# Reshaping a minibinder against bleomycin resistance protein

The surface this binder covered on bleomycin resistance protein, from Pseudomonadota, was made mostly of loops, with exposed aromatic rings and prolines among charged side chains. The 73-residue minibinder lay across it with two helices.

Target sequence: MSTTEQATATVESASFDSAIPILRMFDERKAREFYLDFLGFSVEFEHRFEADLPLYLGISRNGLHLHLSEHHGDACPGAAVFIPTRNIEQLRDELIGKQYGYARPDIVQQGWGKVLEVCDPFGNRIRFCES

Starting binder: GEEEIEDFDEYEKELFQKYYNEYMYYFYYLMDYIEYLLYKIIGDSKLSWKLFKKIYNIFYNIFYYLIKKKVKQ

Predicted complex (target, then binder):
Amino acid sequence: MSTTEQATATVESASFDSAIPILRMFDERKAREFYLDFLGFSVEFEHRFEADLPLYLGISRNGLHLHLSEHHGDACPGAAVFIPTRNIEQLRDELIGKQYGYARPDIVQQGWGKVLEVCDPFGNRIRFCES
Amino acid sequence: GEEEIEDFDEYEKELFQKYYNEYMYYFYYLMDYIEYLLYKIIGDSKLSWKLFKKIYNIFYNIFYYLIKKKVKQ
């Protein structure tokens, strides 16, 4: 057998963890107000080459990880992310209690689950869904 | 700027948020495109970033003013 051509087999293949979405941001203060103060994320790391250069943030909450980037080309504005969620009513109640802006988060019943969508200051849509 | 909507009543603030959400996609697509053009013309540098930030701040203030004006129509 000259080769197995298909790497059949006995070789352990690559494995992956969860994807981390990279979302476009244009303003550090607005991003922190939305993701940290409103959505309750914590900063895991931040990177800026120098004080007056674009910021890159790694943020997380309860196993959910996102990156936010001011770098041109890391992401387009207006992305959407779908986030399977447990205890979505508790999330809705938490967000209503924080009174971010003048929007009121609400759960919408869909055929595939309960959906709570929030929009960040730059047009990224964060769709929490509990099936 | 943003401090001026504090004099809006609750209905006006809700309407402001509605119009902001409706138009922000066009605004940020424009900003992304302007940044691309600056990068292409000047290169990836501190200069292009600083210039973009100045342009962004000016255009954001205009964008914000236009939304306030629409609320008051």
């Amino acid at each position: 057998m000259s080769t197995t051509e298909q790497a059949t087999a006995t070789v352990e293949s690559a494995s992956f963890d969860s994807a981390i979405p990279i979302l476009r941001m244009f303003d550090e203060r607005k991003a922190r107000e939305f993701y940290l103060d409103f959505l309750g994320f914590s900063v895991e790391f931040e990177h800026r080459f120098e004080a007056d250069l674009p910021l890159y943030l790694g943020i997380s909450r309860n196993g959910l990880h996102l990156h936010l980037s001011e770098h041109h080309g890391d992401a387009c504005p207006g992305a959407a992310v779908f986030i399977p969620t447990r205890n979505i009513e508790q999330l809705r109640d938490e967000l209503i209690g924080k009174q971010y802006g003048y929007a009121r988060p609400d759960i919408v019943q869909q055929g595939w689950g309960k959906v709570l969508e929030v929009c960040d200051p730059f047009g990224n849509r964060i769709r929490f869904c509990e099936s | 700027g943003e401090e001026e909507i504090e004099d809006f009543d609750e209905y006006e603030k809700e309407l402001f948020q509605k119009y902001y959400n409706e138009y922000m996609y066009y605004f940020y697509y424009l900003m992304d495109y302007i940044e691309y053009l600056l990068y292409k013309i000047i290169g990836d540098s501190k200069l292009s970033w600083k210039l973009f930030k100045k342009i962004y701040n000016i255009f954001y203030n205009i964008f914000y003013y236009l939304i306030k004006k629409k609320v008051k129509q």

All structures and binding effects here came from computational prediction, not laboratory measurement. Each step made substitutions in the reference, the best binder so far, and was compared with it.

## Step 1: Y25V + Y28F + Y29M + E35Q

These substitutions in the first helix were together predicted to strengthen binding, and became the reference. Phe28 kept the old tyrosine's contacts with target Phe26, Pro77 and Phe122 and added Pro121, a nonpolar setting that plausibly suited a plain ring. Val25 still touched target Gly78 but lost Gly123, while Met29 stayed on Pro77. Gln35 traded a salt bridge to target Arg24 for hydrogen bonds to that arginine and the Glu70 backbone. No substitution could be credited individually.

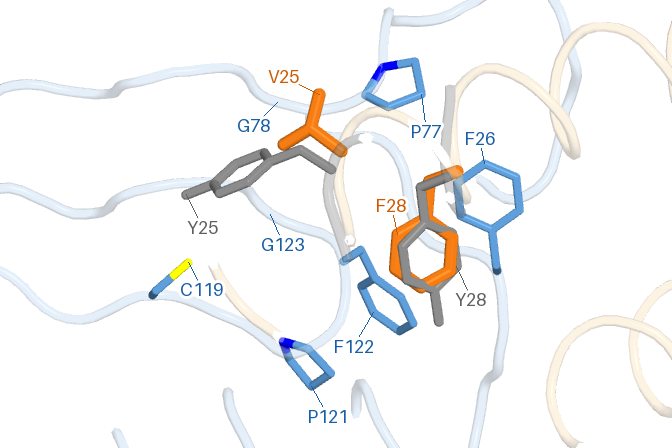
Y28F and Y25V near target Phe26, Pro77, Gly78 and Pro121, with old side chains gray, new ones orange and target residues blue. Here and below, any dashes link polar atoms that lie close in one sampled model; a bond that most other predictions lack is treated as absent in the text.

## Step 2: M29L + D32E + K50E + F52L

This set was predicted to weaken binding. Leu52 lost the phenylalanine's contact with target Phe26, as did the longer Glu32, although it kept the salt bridge to target Arg24. Leu29 remained on target Pro77, and binder position 50 made no lasting contact. Poorer coverage of the target's Phe26 ring may explain the loss.

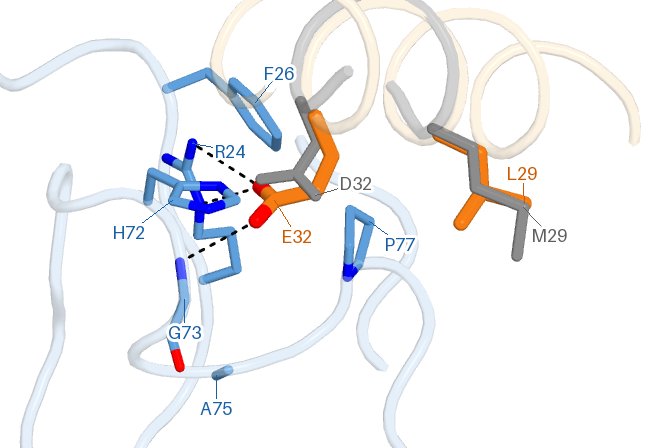
D32E and M29L beside target Arg24, Phe26, His72 and Pro77.

## Step 3: E2D + E10Q

Predicted binding was essentially unchanged by this pair. Asp2 no longer sat near the like-charged target Glu33 and only grazed Tyr102. Neither residue at binder position 10 engaged the target steadily.

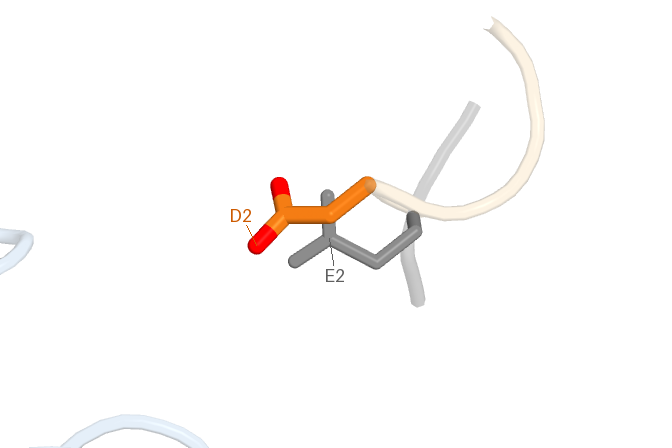
E2D, with no target residue close enough to draw.

## Step 4: K46V + K50I

Replacing these second-helix lysines made little predicted difference. Val46 gave up a salt bridge to target Glu50 but rested against Asp52 and Leu53, while Ile50 found no steady partner. The charge pair therefore looked dispensable.

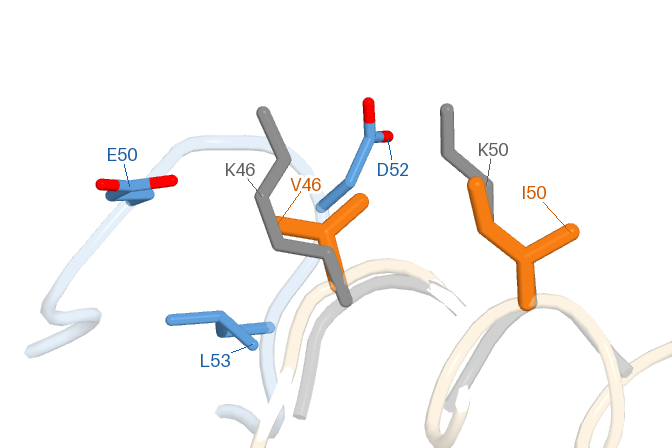
K46V and K50I near target Glu50, Asp52 and Leu53.

## Step 5: E10R + E14Q + D32S + K46Q

Binding was predicted to hold steady with these substitutions. The small Ser32 hydrogen-bonded to target Arg24 and still fitted against Phe26 and Pro77, suggesting that a negative charge was optional there. Gln46 replaced its salt bridge with hydrogen bonds to target Glu50 and the Ala51 backbone. Binder Arg10 and Gln14 made little or no contact.

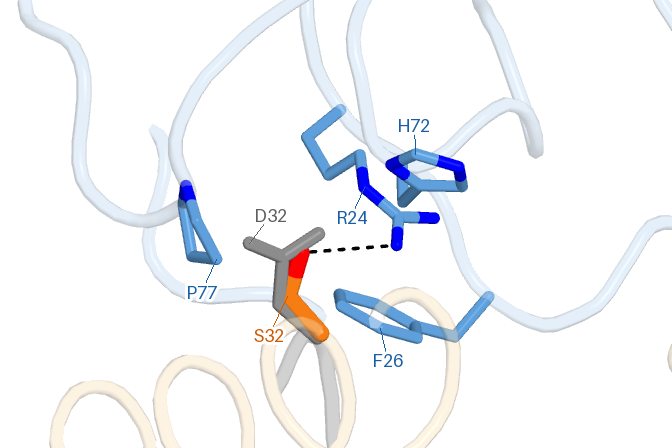
D32S among target Arg24, Phe26, His72 and Pro77.

## Step 6: F28E + Q35E + K50Q + Y56H

This combination left predicted binding about level. Despite its charge, Glu28 lay against target Phe26, Pro77 and Phe122, losing only Pro121. Glu35 restored the salt bridge to target Arg24, His56 stayed on Phe26, and Gln50 brushed Asp52. The contacts did not explain why a charge was tolerated in such nonpolar surroundings.

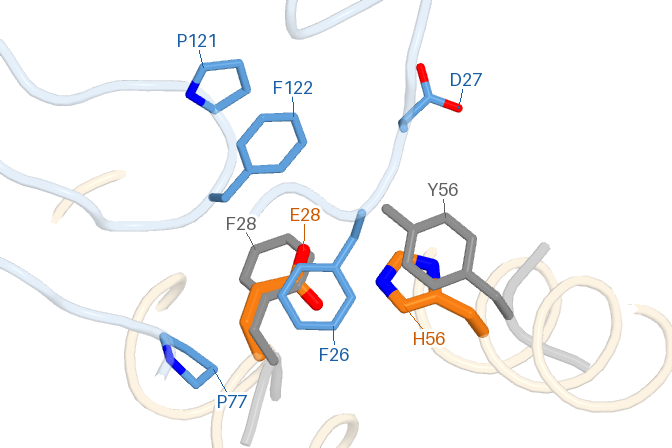
F28E and Y56H near target Phe26, Asp27, Pro77 and Phe122.

## Step 7: E14W + D32Y + Q35W + K46F

These aromatic substitutions were predicted to weaken binding severely. Tyr32 and Trp35 both lost their polar links to target Arg24, and Tyr32 also left Phe26, lying against Cys76 and Pro77. Phe46 kept only target Leu53, and Trp14 skimmed Tyr102. Putting bulky rings in place of the arginine's partners was a plausible cause.

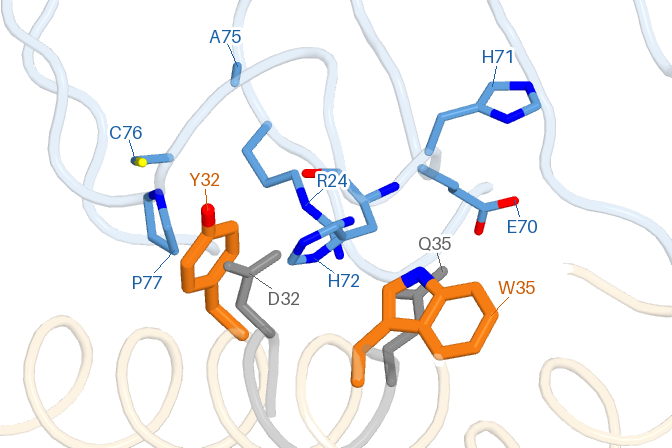
D32Y and Q35W near target Arg24, Glu70, His72 and Pro77.

## Step 8: E14D + F28H

The predicted effect of this pair was negligible. Asp14 formed a new salt bridge with target Arg104, and His28 retained the phenylalanine's partners except target Pro121. Binder Lys53 also paired with target Asp27, but the added charge pairs brought no net gain.

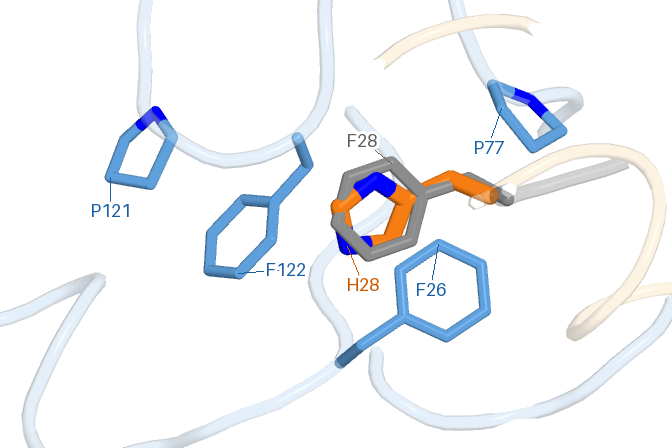
F28H against target Phe26, Pro77, Pro121 and Phe122.

## Step 9: G1Y + M29F

No clear shift in binding was predicted here. Phe29 covered target Pro77 as methionine had, so the ring apparently offered nothing extra. Tyr1, at the binder's tip, only just reached target Lys30.

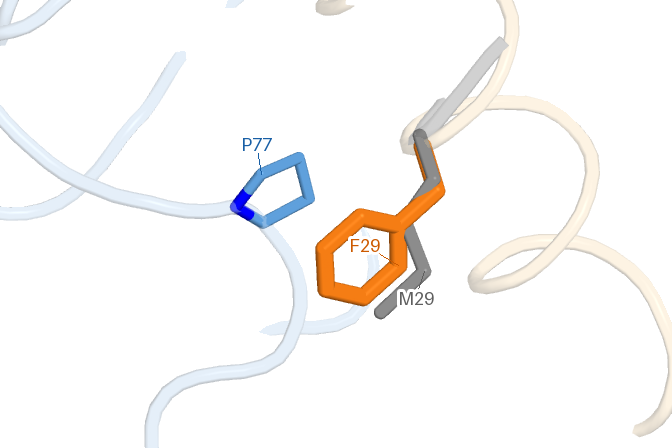
M29F beside target Pro77.

## Step 10: E14D + F28Y + Y36G + S45N

Together these were predicted to bind much like the reference. Restoring Tyr28 cost the contact with target Pro121, and Gly36 surrendered most of the tyrosine's contact with target His72, apparently cheaply. Asp14 and Asn45 merely grazed target Tyr102 and Leu53, respectively.

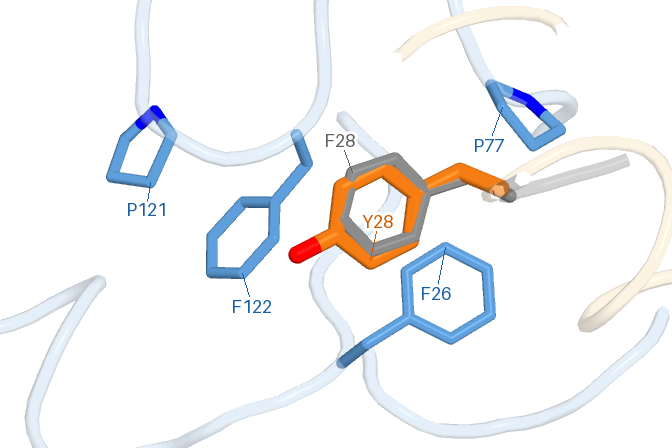
F28Y near target Phe26, Pro77, Pro121 and Phe122.

## Step 11: M24A + Y36G

Trimming these side chains was predicted to strengthen binding, giving a new reference. Met24 had lain against target Cys119, Phe122 and Gly123, whereas Ala24 only brushed Gly123, and Gly36 again largely released His72. Neighboring binder residues gained contacts: Gln17 with target Ala103, Tyr20 with Pro121, and Asn21 with Cys119. Removing bulk may have let the first helix settle closer. Y36G had brought no gain in the previous combination, but M24A was never tried alone.

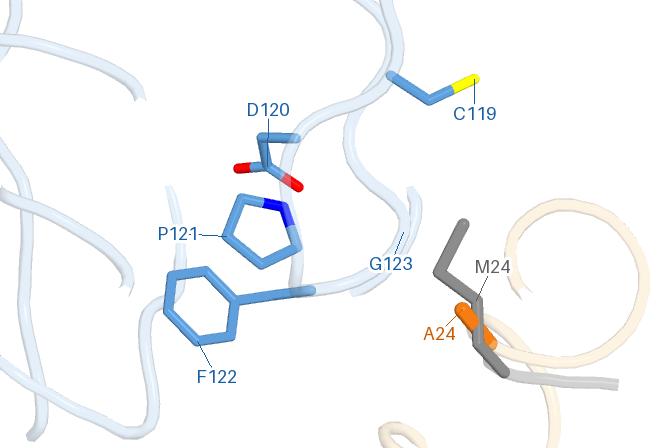
M24A facing target Cys119, Pro121, Phe122 and Gly123.

## Step 12: E2I + E14D

Predicted binding scarcely moved from the new reference with this pair. Ile2 grazed target Glu33 instead of Arg29, and Asp14 lightly touched Tyr102 and Arg104. Both stayed at the fringe of the interface.

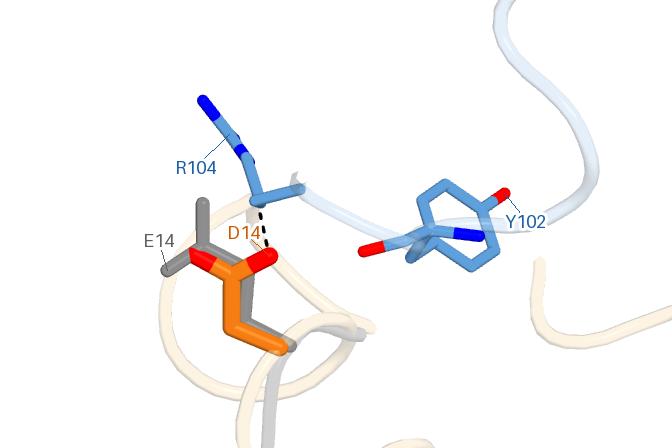
E14D near target Tyr102 and Arg104.

## Step 13: E14D + Q17P

These substitutions were predicted to leave binding as it was. Asp14 bridged to target Arg104, while Pro17 kept Tyr102 but lost Ala103. Proline often disrupts helices, yet no net penalty appeared.

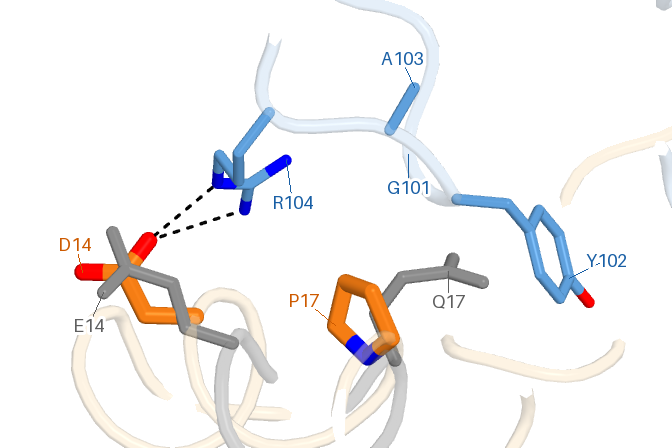
Q17P and E14D beside target Tyr102, Ala103 and Arg104.

## Step 14: E14L + M29L + D32W + W49V

Weaker binding was predicted for this group. Trp32 hydrogen-bonded to the backbone of target His72 and Ala75 but abandoned Arg24 and Phe26. Val49 kept target Leu53 and Pro54 without reaching Glu70, and binder Gln35 lost its bond to that residue too. Leu14 met target Arg104, and Leu29 stayed on Pro77. Either the larger residue at 32 or the smaller one at 49 could have been costly.

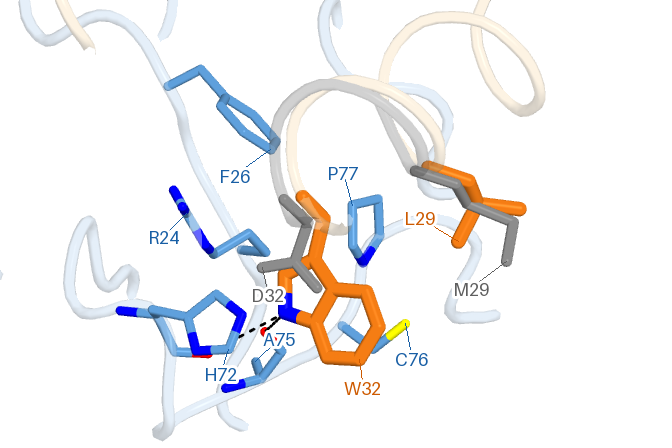
D32W and M29L near target Arg24, Phe26, His72 and Pro77.

## Step 15: E2I + V25T

This pair proved neutral for predicted binding. Thr25 exchanged valine's packing against target Gly78 and Gly123 for a hydrogen bond to the Gly123 backbone, seemingly an even trade. Ile2 only skimmed target Lys30.

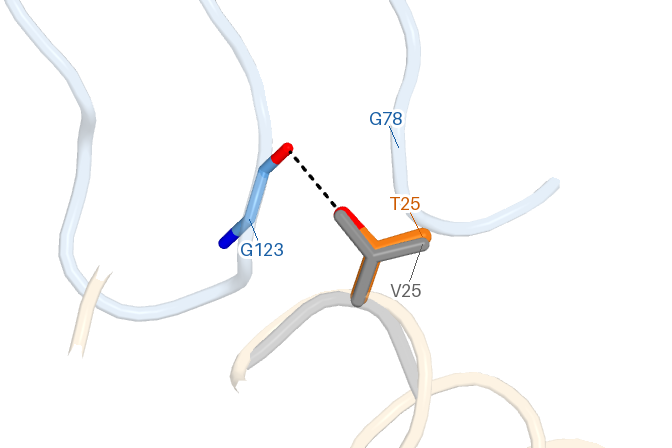
V25T beside target Gly78 and Gly123.

## Step 16: E14D + F16W + Q17E + F28W

Binding was predicted to stay similar after these substitutions. Trp28 kept the phenylalanine's partners and added a hydrogen bond to the target Pro121 backbone. Trp16 reached target Tyr102, Asp14 paired with Arg104, and Glu17 retained glutamine's contacts. Losses elsewhere may have offset these gains, as binder Ile5 left target Tyr102 and binder Tyr56 left target Phe26.

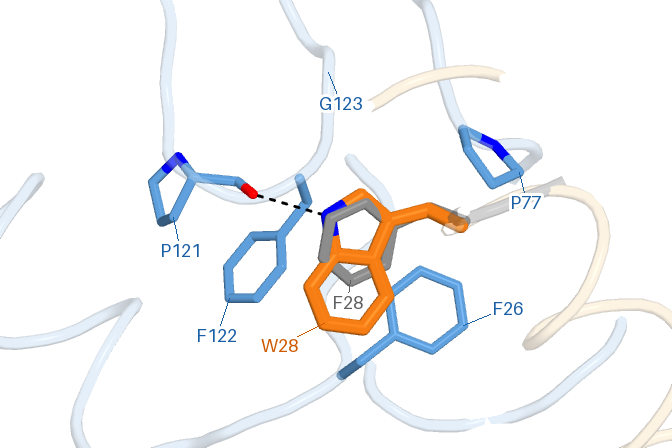
F28W among target Phe26, Pro77, Pro121 and Phe122.

## Step 17: E14I + F16H + S45A + Y56H

These substitutions neither strengthened nor weakened predicted binding appreciably. His56 preserved the tyrosine's contact with target Phe26, suggesting that either ring sufficed. Binder Ile14 and Ala45 touched the target only lightly, and His16 had no steady partner.

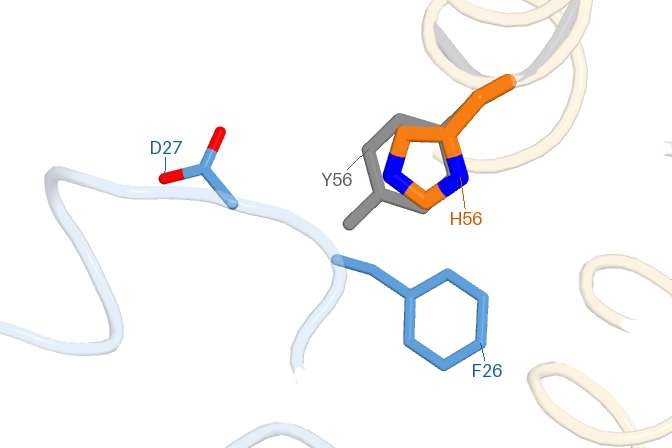
Y56H near target Phe26 and Asp27.

## Step 18: E2I + I5L

The prediction for this pair showed no real change in binding. Leu5 lay against target Tyr102 as its isomer had, and Ile2 made no lasting contact.

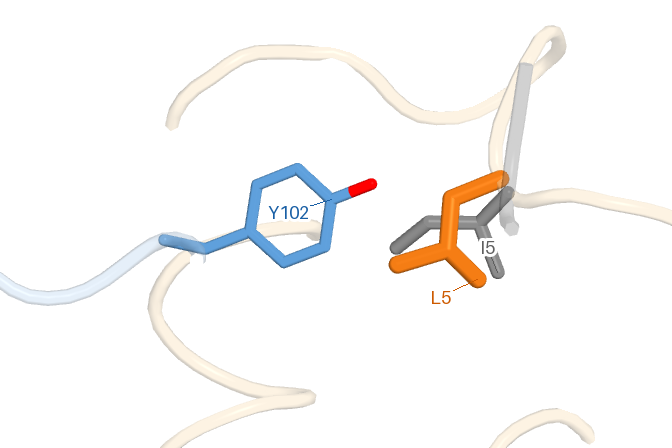
I5L beside target Tyr102.

## What this target wants

The best design came from step 11 and carried M24A + Y25V + Y28F + Y29M + E35Q + Y36G. It was predicted to bind more strongly than the start, with a confidently modelled interface.

Final binder: GEEEIEDFDEYEKELFQKYYNEYAVYFFMLMDYIQGLLYKIIGDSKLSWKLFKKIYNIFYNIFYYLIKKKVKQ

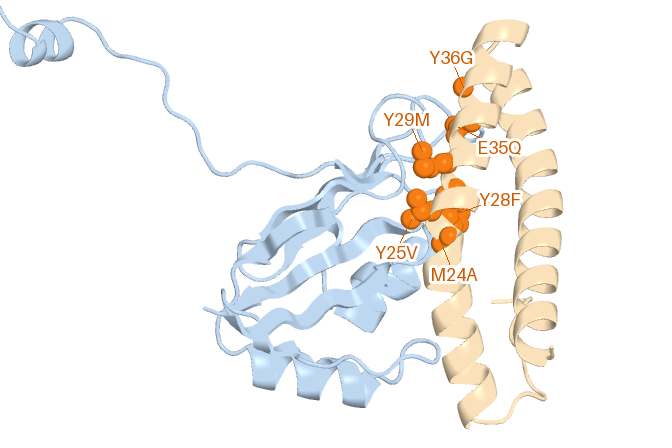
The final complex, with the target pale blue, the binder pale orange and side chains that differ from the start as orange spheres.

The predictions favored covering target Phe26 and Pro77, using binder Phe28, Met29, Met31, Phe52 and Tyr56. Position 28 accepted several rings and even glutamate. Beside target Arg24, they favored a short polar residue at 32, aspartate or serine, and glutamine or glutamate at 35. Small residues at 24, 25 and 36 suited the best design, with binder Tyr20 and Asn21 meeting target Pro121 and Cys119. Binder Trp49 covered target Leu53 and Pro54, while Ile5, Lys13 and Gln17 lay against target Tyr102.

Peripheral substitutions and extra salt bridges offered little predicted benefit. The predictions argued against enlarging position 32, placing tryptophan at 35, introducing Leu29, or shrinking Trp49 or Phe52, although each of these was tried only alongside other substitutions.